How does an antibody hold on to a helical surface where greasy leucines and alanines sit among polar glutamines? It has to cover the first kind while finding hydrogen-bond partners for the second. That is the problem posed by this site on a DUF4936 family protein from Undibacterium.

The target: MNCYIYFKASAGKEAEVLQQERLLQNLMRQAYQQSSGLQRRPTEQDGMHTWMEIYHQVTSDFEQRLELAYAQTGLKQLQSGERHMEYFLDVDLCA

The starting antibody Fv: VH: QVQLQESGPGLVKPSQTLSLTCSFSGFSLSSSSGAVGWIRQPSGKGLEWLAHIYYFDDEQYNPSLKSRLTISKDTSKNQVSLKITSVTAADTAVYFCARSGKNVFIIDSWGQGTLVTVSS VL: DIQMTQSTSSLSASVGDRVTITCRASQSINNALNWYQQKPGKAVKLLIYWASKLESGVPSRFSGSGSGTDYTLTISSLQQEDFATYFCQQFDRLPWTFGQGTKLEIK

Folding the sequences together gives this model.
């Protein structure tokens, strides 16, 4: 099970978003051994970047763990609007 | 065994900078997970979290005091230091060093505390 | 900031009594709550973490319960060494905040 989380933030706050996402990544890795990726759309839209956090092999406790770590960061103050969370299963395309 | 020991000036005059040092043993912030931070307790009052620093160098501060606080670490000496600028009588308190070691979110070890009095 | 309230500042009880200490958060904290014991001249000691989990080396007469905004620490049979001040702390979000403490006096 993989989890994809996306949100918008001001393009002018890119450095701050990167700093707080690095903190989130370190907290998740250290407290829960949960690795993550970070991506954004290559271009801004209406002065905003769209960011995506990528978590592979999440467990049943993942949402509670992420919410605690996220709450220790400044990400909420940097976001515009809601964080959106979507789950995807790995699908094996058998040869 | 995890042990933490605070040291400080005892008495500080108003408007000066208060410097505190936590010396610890039984763990390292260079090779172990965790964080070390500072909590204070004014006489007859509740505890107030001030700041902590992670082994991966990120620092976090209580927003109400952030402009006056600086936390730093010296991993070679197993020490964490706190500076509070422009002190007033409101900064009179027992200052505790504390570790979040087993889980980075859980304070699991405390020092005995050191009293700092701000008086003219 | 999340305010932590311990409505009882002092509590008297006898050795062998069951004692309950309460803590209320101003907002839901999702069990992100610890209990600590403070004795004069000694380091503060973690008793309970994540609202209900007993720290290693802490006697089993200590237990924690609760959810949402309301949490309790229970001592099932009070011992002489349990004379202390007890306080709760939330870690759901920064700044981490503490209750004002409940001083447990024997007799």
């Amino acid at each position: 099970m993989n989890c994809y989380i996306y949100f918008k933030a001001s393009a002018g706050k890119e450095a701050e978003v990167l700093q707080q996402e690095r903190l989130l990544q370190n907290l998740m890795r250290q407290a829960y051994q949960q690795s993550s990726g970070l991506q954004r759309r290559p271009t801004e839209q209406d002065g905003m970047h769209t960011w995506m956090e990528i978590y592979h092999q999440v467990t049943s406790d993942f949402e509670q763990r992420l919410e605690l770590a996220y709450a220790q960061t400044g990400l909420k103050q940097l976001q515009s609007g809601e964080r959106h969370m979507e789950y995807f299963l790995d699908v094996d395309l058998c040869a | 065994q995890v042990q933490l020991q605070e040291s400080g000036p005892g008495l500080v005059k108003p408007s000066q900078t208060l410097s505190l040092t936590c010396s610890f043993s039984g763990f390292s912030l260079s090779s172990s997970s965790g964080a070390v931070g500072w909590i204070r307790q004014p006489s007859g009052k509740g505890l107030e979290w001030l700041a902590h620093i992670y082994y991966f160098d990120d620092e976090q501060y209580n927003p109400s005091l952030k402009s006056r606080l600086t936390i730093s670490k010296d991993t070679s000496k197993n020490q964490v230091s706190l500076k509070i600028t422009s002190v007033t009588a409101a900064d009179t308190a027992v200052y505790f060093c504390a570790r979040s070691g087993k889980n980075v979110f859980i304070i699991d070890s405390w020092g005995q505390g050191t009293l700092v009095t701000v008086s003219s | 900031d999340i305010q932590m309230t311990q409505s009882t500042s002092s509590l008297s009880a006898s050795v062998g009594d069951r004692v309950t200490i309460t803590c209320r958060a101003s907002q839901s904290i999702n069990n992100a709550l610890n209990w600590y014991q403070q004795k004069p001249g000694k380091a503060v000691k973690l008793l309970i973490y994540w609202a209900s989990k007993l720290e290693s080396g802490v006697p089993s007469r200590f237990s924690g319960s609760g959810s949402g905004t309301d949490y309790t620490l229970t001592i099932s049979s009070l011992q002489q060494e349990d004379f202390a001040t007890y306080f709760c702390q939330q870690f759901d979000r920064l700044p981490w905040t503490f209750g004002q403490g409940t001083k447990l006096e024997i007799k």

All structures and outcomes here come from computation, with nothing measured at the bench. Antibody residues are marked HC (heavy chain) or LC (light chain) and numbered sequentially along each chain; unmarked residues belong to the target. Each mutant is built from and compared with the working design, the best so far.

## HC Y54K

Would HC Y54K tighten or loosen the grip on the target?

Prediction: Loosen it greatly. In CDR-H2, the tyrosine rests against L23 and L27, while the mutant has no reliable placement. A charged lysine probably suits those leucines poorly.

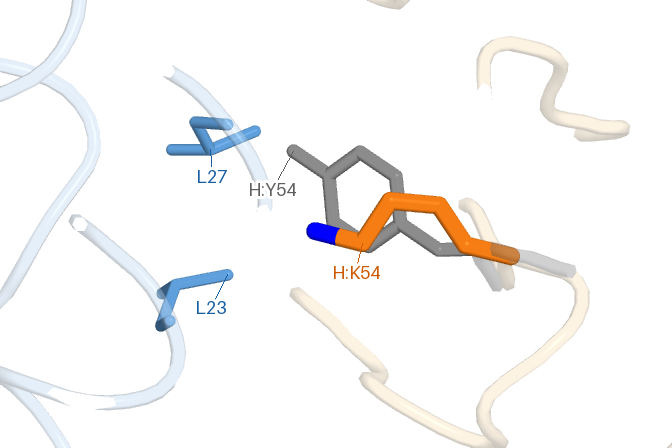
HC Y54K overlaid on the earlier pose near L23 and L27, with the old side chain gray, the new orange and target residues blue. Throughout, dashed lines are the polar contacts of just the one model drawn; the description keeps to bonds found in a majority of the models.

## LC R93G and L94T

Does LC R93G with L94T help or harm binding?

Prediction: It harms. These CDR-L3 residues lie against A71 and Q72, respectively. Shrinking both likely removes useful packing, and the pose becomes uncertain.

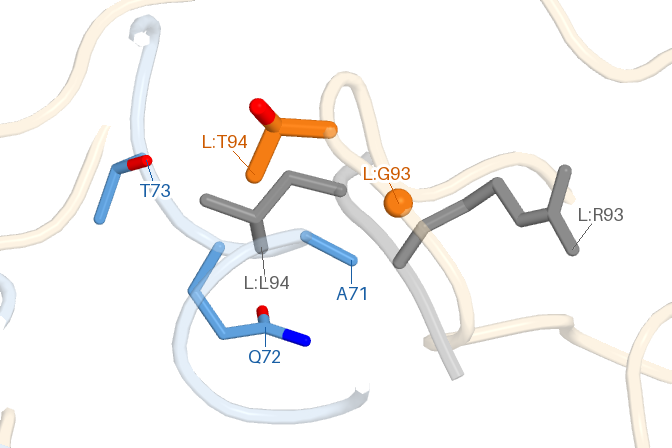
LC R93G and L94T beside A71, Q72 and T73.

## HC F105T and LC D92V

HC F105T plus LC D92V: good idea or bad?

Prediction: Bad; binding drops sharply. The CDR-H3 phenylalanine reaches L27, A31, Y32, L68, A69 and Q72, while the LC D92 backbone hydrogen-bonds to Q72. No dependable pose remains. Losing the ring is the likelier cause, though neither mutation is tested alone.

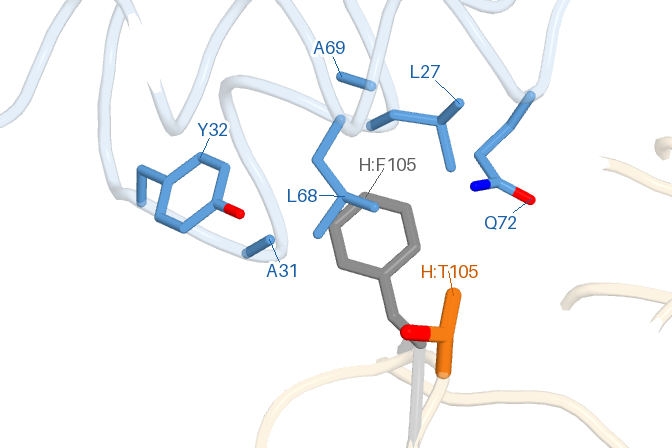
HC F105T overlaid on the earlier pose among L27, Y32, L68 and Q72.

## HC F56N

Would HC F56N bind better or worse than the working design?

Prediction: Far worse. This CDR-H2 ring covers L23, N26 and Q30. Small, polar asparagine probably cannot replace that surface, and the mutant finds no clear fit.

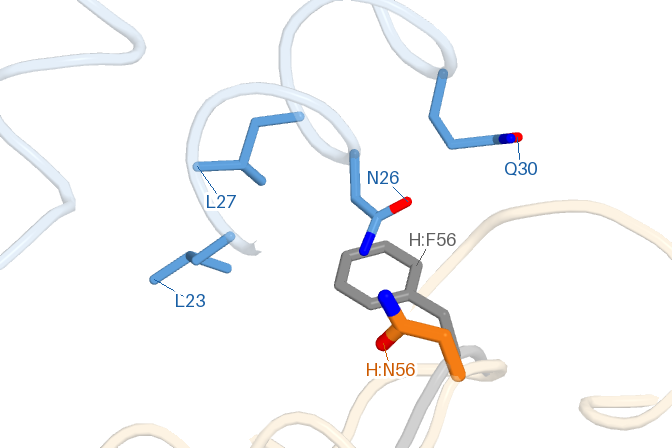
HC F56N overlaid on the earlier pose near L23, N26 and Q30.

## HC F56L and LC W96T

Is HC F56L with LC W96T a downgrade?

Prediction: Yes, a large one. The pair removes both the ring over L23 and the CDR-L3 tryptophan that hydrogen-bonds to Q72. Either loss could explain the unsettled pose.

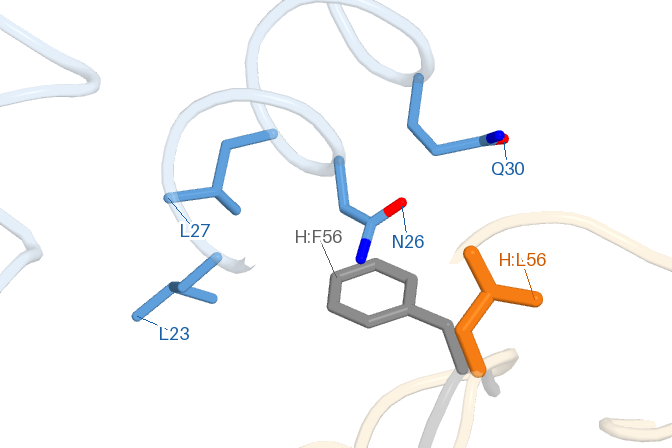
HC F56L overlaid on the earlier pose near L23, N26 and Q30.

## HC D58V

How would HC D58V change the interaction?

Prediction: It likely wouldn't. Aspartate and valine both lean on L23 from CDR-H2, so the charge seems dispensable here. The starting antibody remains the working design.

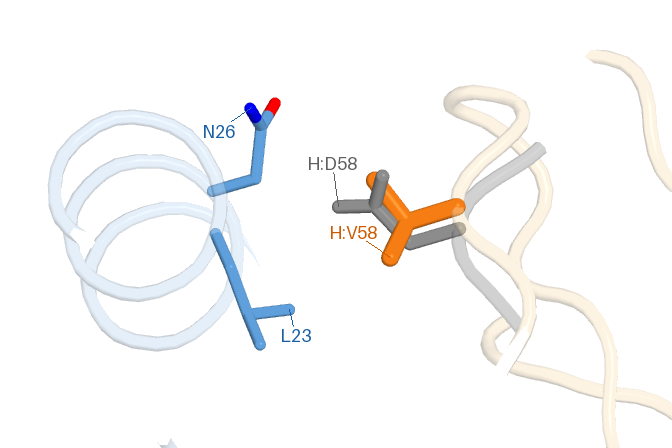
HC D58V beside L23 and N26.

## HC V104I and LC D92S

Would HC V104I with LC D92S tighten or loosen the grip?

Prediction: Tighten it. In CDR-H3, valine only grazes L27 and A31, whereas the longer isoleucine settles against L27. LC S92 keeps the backbone hydrogen bond to Q72. Fuller packing is a plausible reason, but either mutation may contribute. Both carry forward.

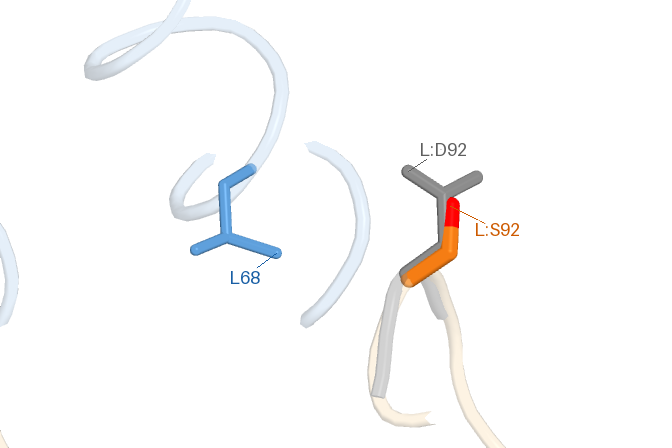
LC D92S near L68.

## LC L94I

Does LC L94I help or harm binding?

Prediction: It helps. Leucine contacts Q72; isoleucine keeps that contact, reaches T73 and forms a backbone-to-backbone hydrogen bond with A71. Its different branching may reseat the loop. Elsewhere, HC D58 and HC Q60 gain hydrogen bonds to N26 and Q20, respectively, and LC R93 forms a salt bridge with E67, although HC F105 leaves L27. The mutation joins the working design.

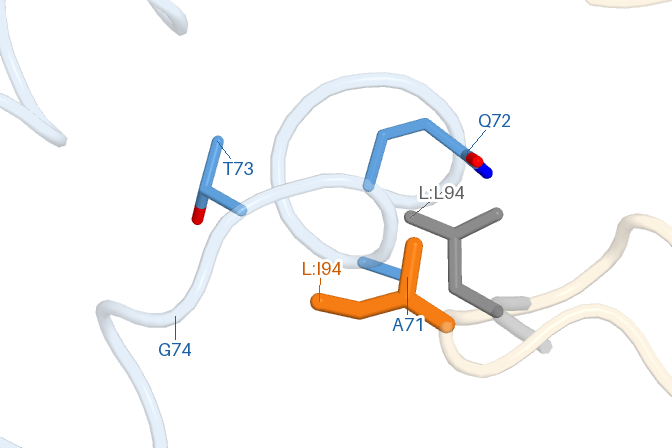
LC L94I beside A71, Q72, T73 and G74.

## HC Y54W and F56Y

Is HC Y54W with F56Y a good idea for binding?

Prediction: No; binding falls steeply. Both original rings touch L23. Their replacements are aromatic but larger, and the lack of a convincing pose suggests that shape matters too.

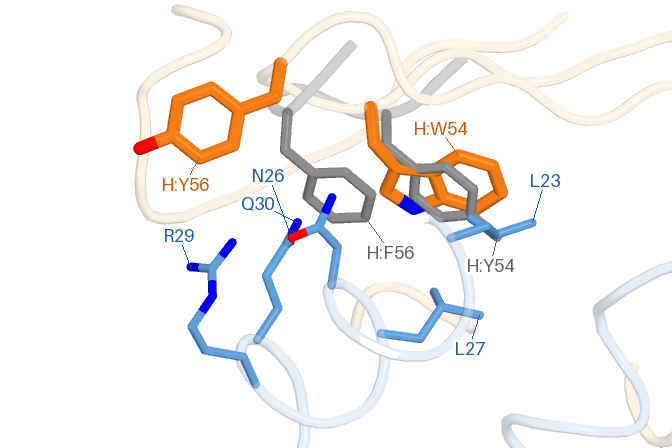
HC Y54W and F56Y near L23, N26, L27 and Q30.

## LC W50Y and I94N

Would LC W50Y with I94N bind better or worse?

Prediction: Much worse. In CDR-L2, tyrosine preserves tryptophan's contact with L68. Asparagine, however, only brushes A71 and Q72, losing isoleucine's packing and backbone bond, which makes it the stronger suspect. HC contacts also slip at Q20, N26 and Q30.

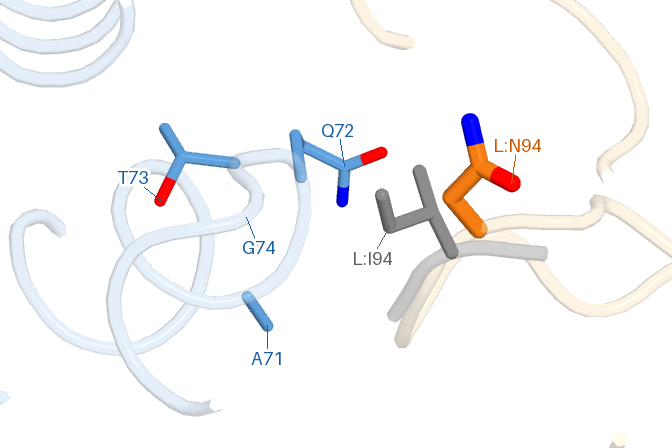
LC I94N beside A71, Q72, T73 and G74.

## HC F56R and I104D

Should HC F56R with I104D count as a downgrade?

Prediction: Yes, a severe one. Charges replace the ring over L23 and the isoleucine against L27 and A31, leaving no trustworthy pose. Burying charge on this patch is probably costly.

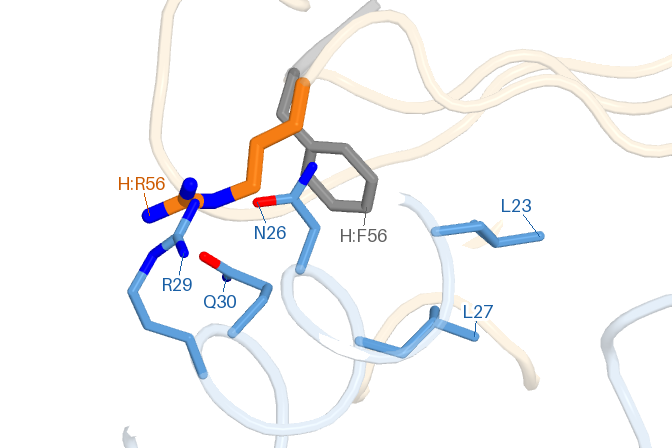
HC F56R overlaid on the earlier pose near L23, N26, R29 and Q30.

## HC F56H and I104S

How would HC F56H with I104S change the interaction?

Prediction: It would weaken it greatly. The pose is again unresolved. Both replacements are smaller and more polar, and presumably cover L23, L27 and A31 less well.

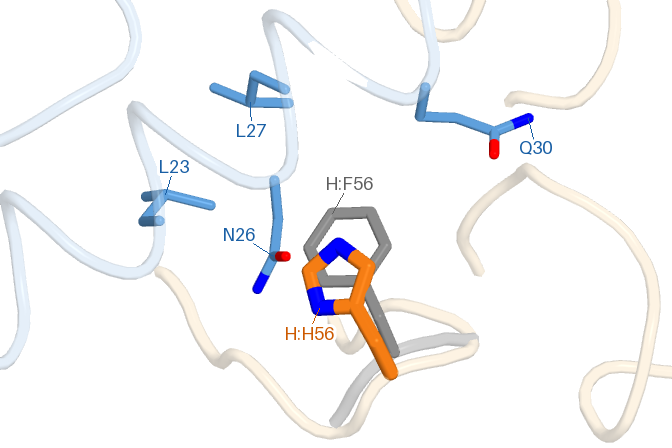
HC F56H overlaid on the earlier pose near L23, N26 and Q30.

## HC I104V and LC R93L

Would HC I104V with LC R93L tighten or loosen the grip?

Prediction: Loosen it greatly. Valine still reaches L27, trading A31 for Q30. Leucine loses arginine's salt bridge to E67 and merely skims A71 and Q72. The hydrogen bonds from LC I94 to A71 and HC Q60 to Q20 also vanish, so the cost may be spread across the interface.

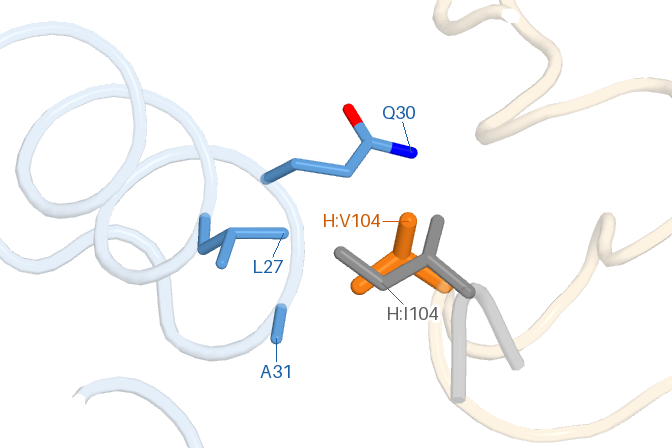
HC I104V beside L27, Q30 and A31.

## HC D58V and LC S92K

Does HC D58V with LC S92K help or harm binding?

Prediction: It harms. In the working design, HC D58 now has a salt bridge to R22 and a hydrogen bond to N26; valine retains only the L23 contact. LC K92 keeps the backbone bond to Q72, but neighboring LC R93 loses E67. Since HC D58V is neutral in the starting antibody, the lysine or the changed surroundings may be responsible.

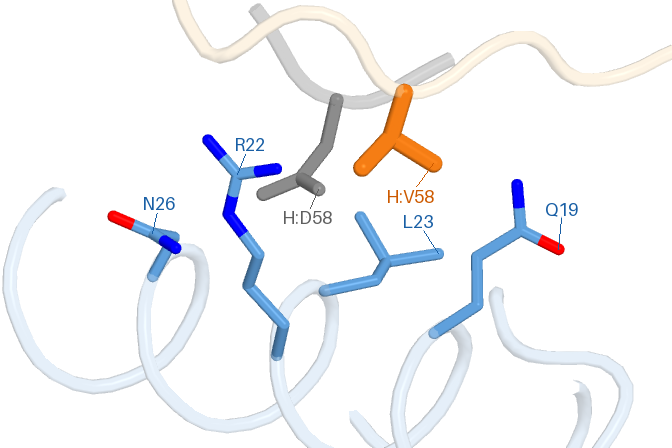
HC D58V beside Q19, R22, L23 and N26.

## HC D58L and LC F91W

HC D58L plus LC F91W: good idea or bad?

Prediction: Bad; binding drops sharply. Leucine cannot make aspartate's polar links to R22 and N26, and tryptophan may crowd CDR-L3 where the LC F91 backbone bonds to Q72. With no reliable pose, the cause stays open.

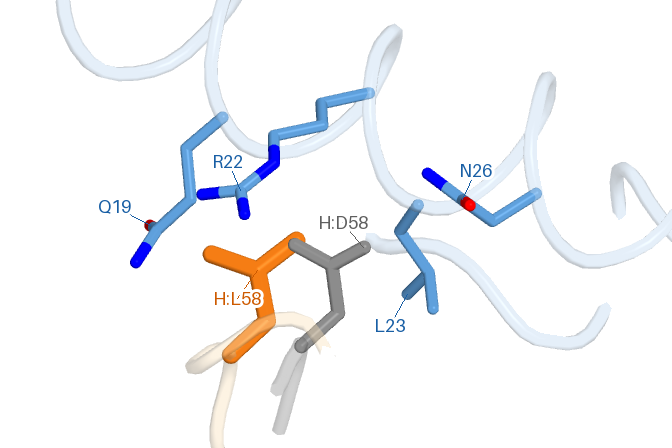
HC D58L overlaid on the earlier pose near R22, L23 and N26.

## HC G34P and D58A

Would HC G34P with D58A bind better or worse?

Prediction: Far better. In CDR-H1, glycine makes no lasting contact, whereas proline sits against Q30, and the HC S31 backbone gains a hydrogen bond to that same glutamine. Proline may stiffen the loop in a useful shape. Alanine gives up the polar links to R22 and N26 and only grazes R22 and L23, while HC F56 leaves Q30 and LC R93 loses E67. The contacts point toward proline, but it is never tested alone. Both mutations carry forward.

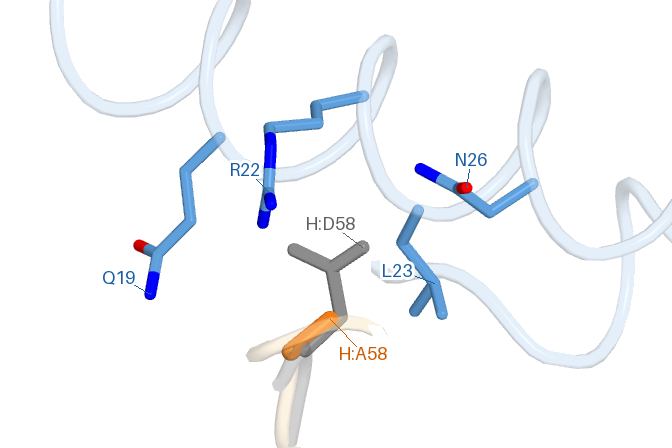
HC D58A beside Q19, R22, L23 and N26.

## What this target wants

The best design combines HC G34P, D58A and V104I with LC D92S and L94I. It has a confidently modelled interface and is predicted to bind far better than the start.

Its sequence: VH: QVQLQESGPGLVKPSQTLSLTCSFSGFSLSSSSPAVGWIRQPSGKGLEWLAHIYYFDAEQYNPSLKSRLTISKDTSKNQVSLKITSVTAADTAVYFCARSGKNIFIIDSWGQGTLVTVSS VL: DIQMTQSTSSLSASVGDRVTITCRASQSINNALNWYQQKPGKAVKLLIYWASKLESGVPSRFSGSGSGTDYTLTISSLQQEDFATYFCQQFSRIPWTFGQGTKLEIK

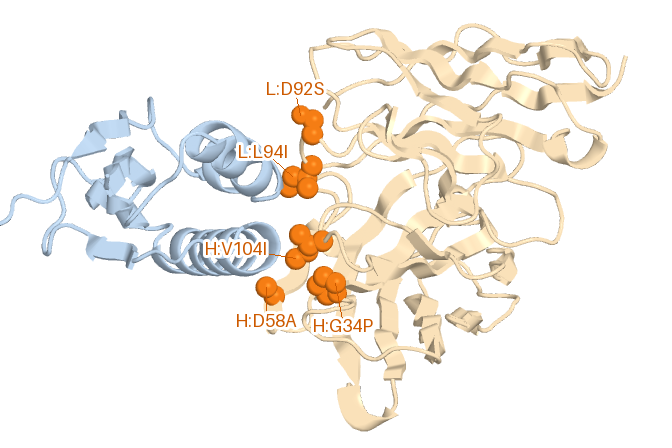
The final complex, with the target pale blue, the antibody pale orange and side chains that differ from the start as orange spheres.

The predictions favor well-fitted, largely nonpolar cover over the target's leucines: HC Y54 and HC F56 on L23, HC I104 on L27, and HC F105 spanning Y32 and L68. Around Q72, they favor isoleucine at LC 94, with hydrogen bonds from LC W96 and the backbones of LC 91 and LC 92. Q30 is met by HC Y55, the HC S31 backbone and proline at HC 34.

The salt bridges to R22 and E67 appear optional, since the best design has neither, although both mutants that replace LC R93 fare worse. The changes to avoid, according to these models, are charged or small polar residues at the packing positions and enlarging both HC Y54 and HC F56 together.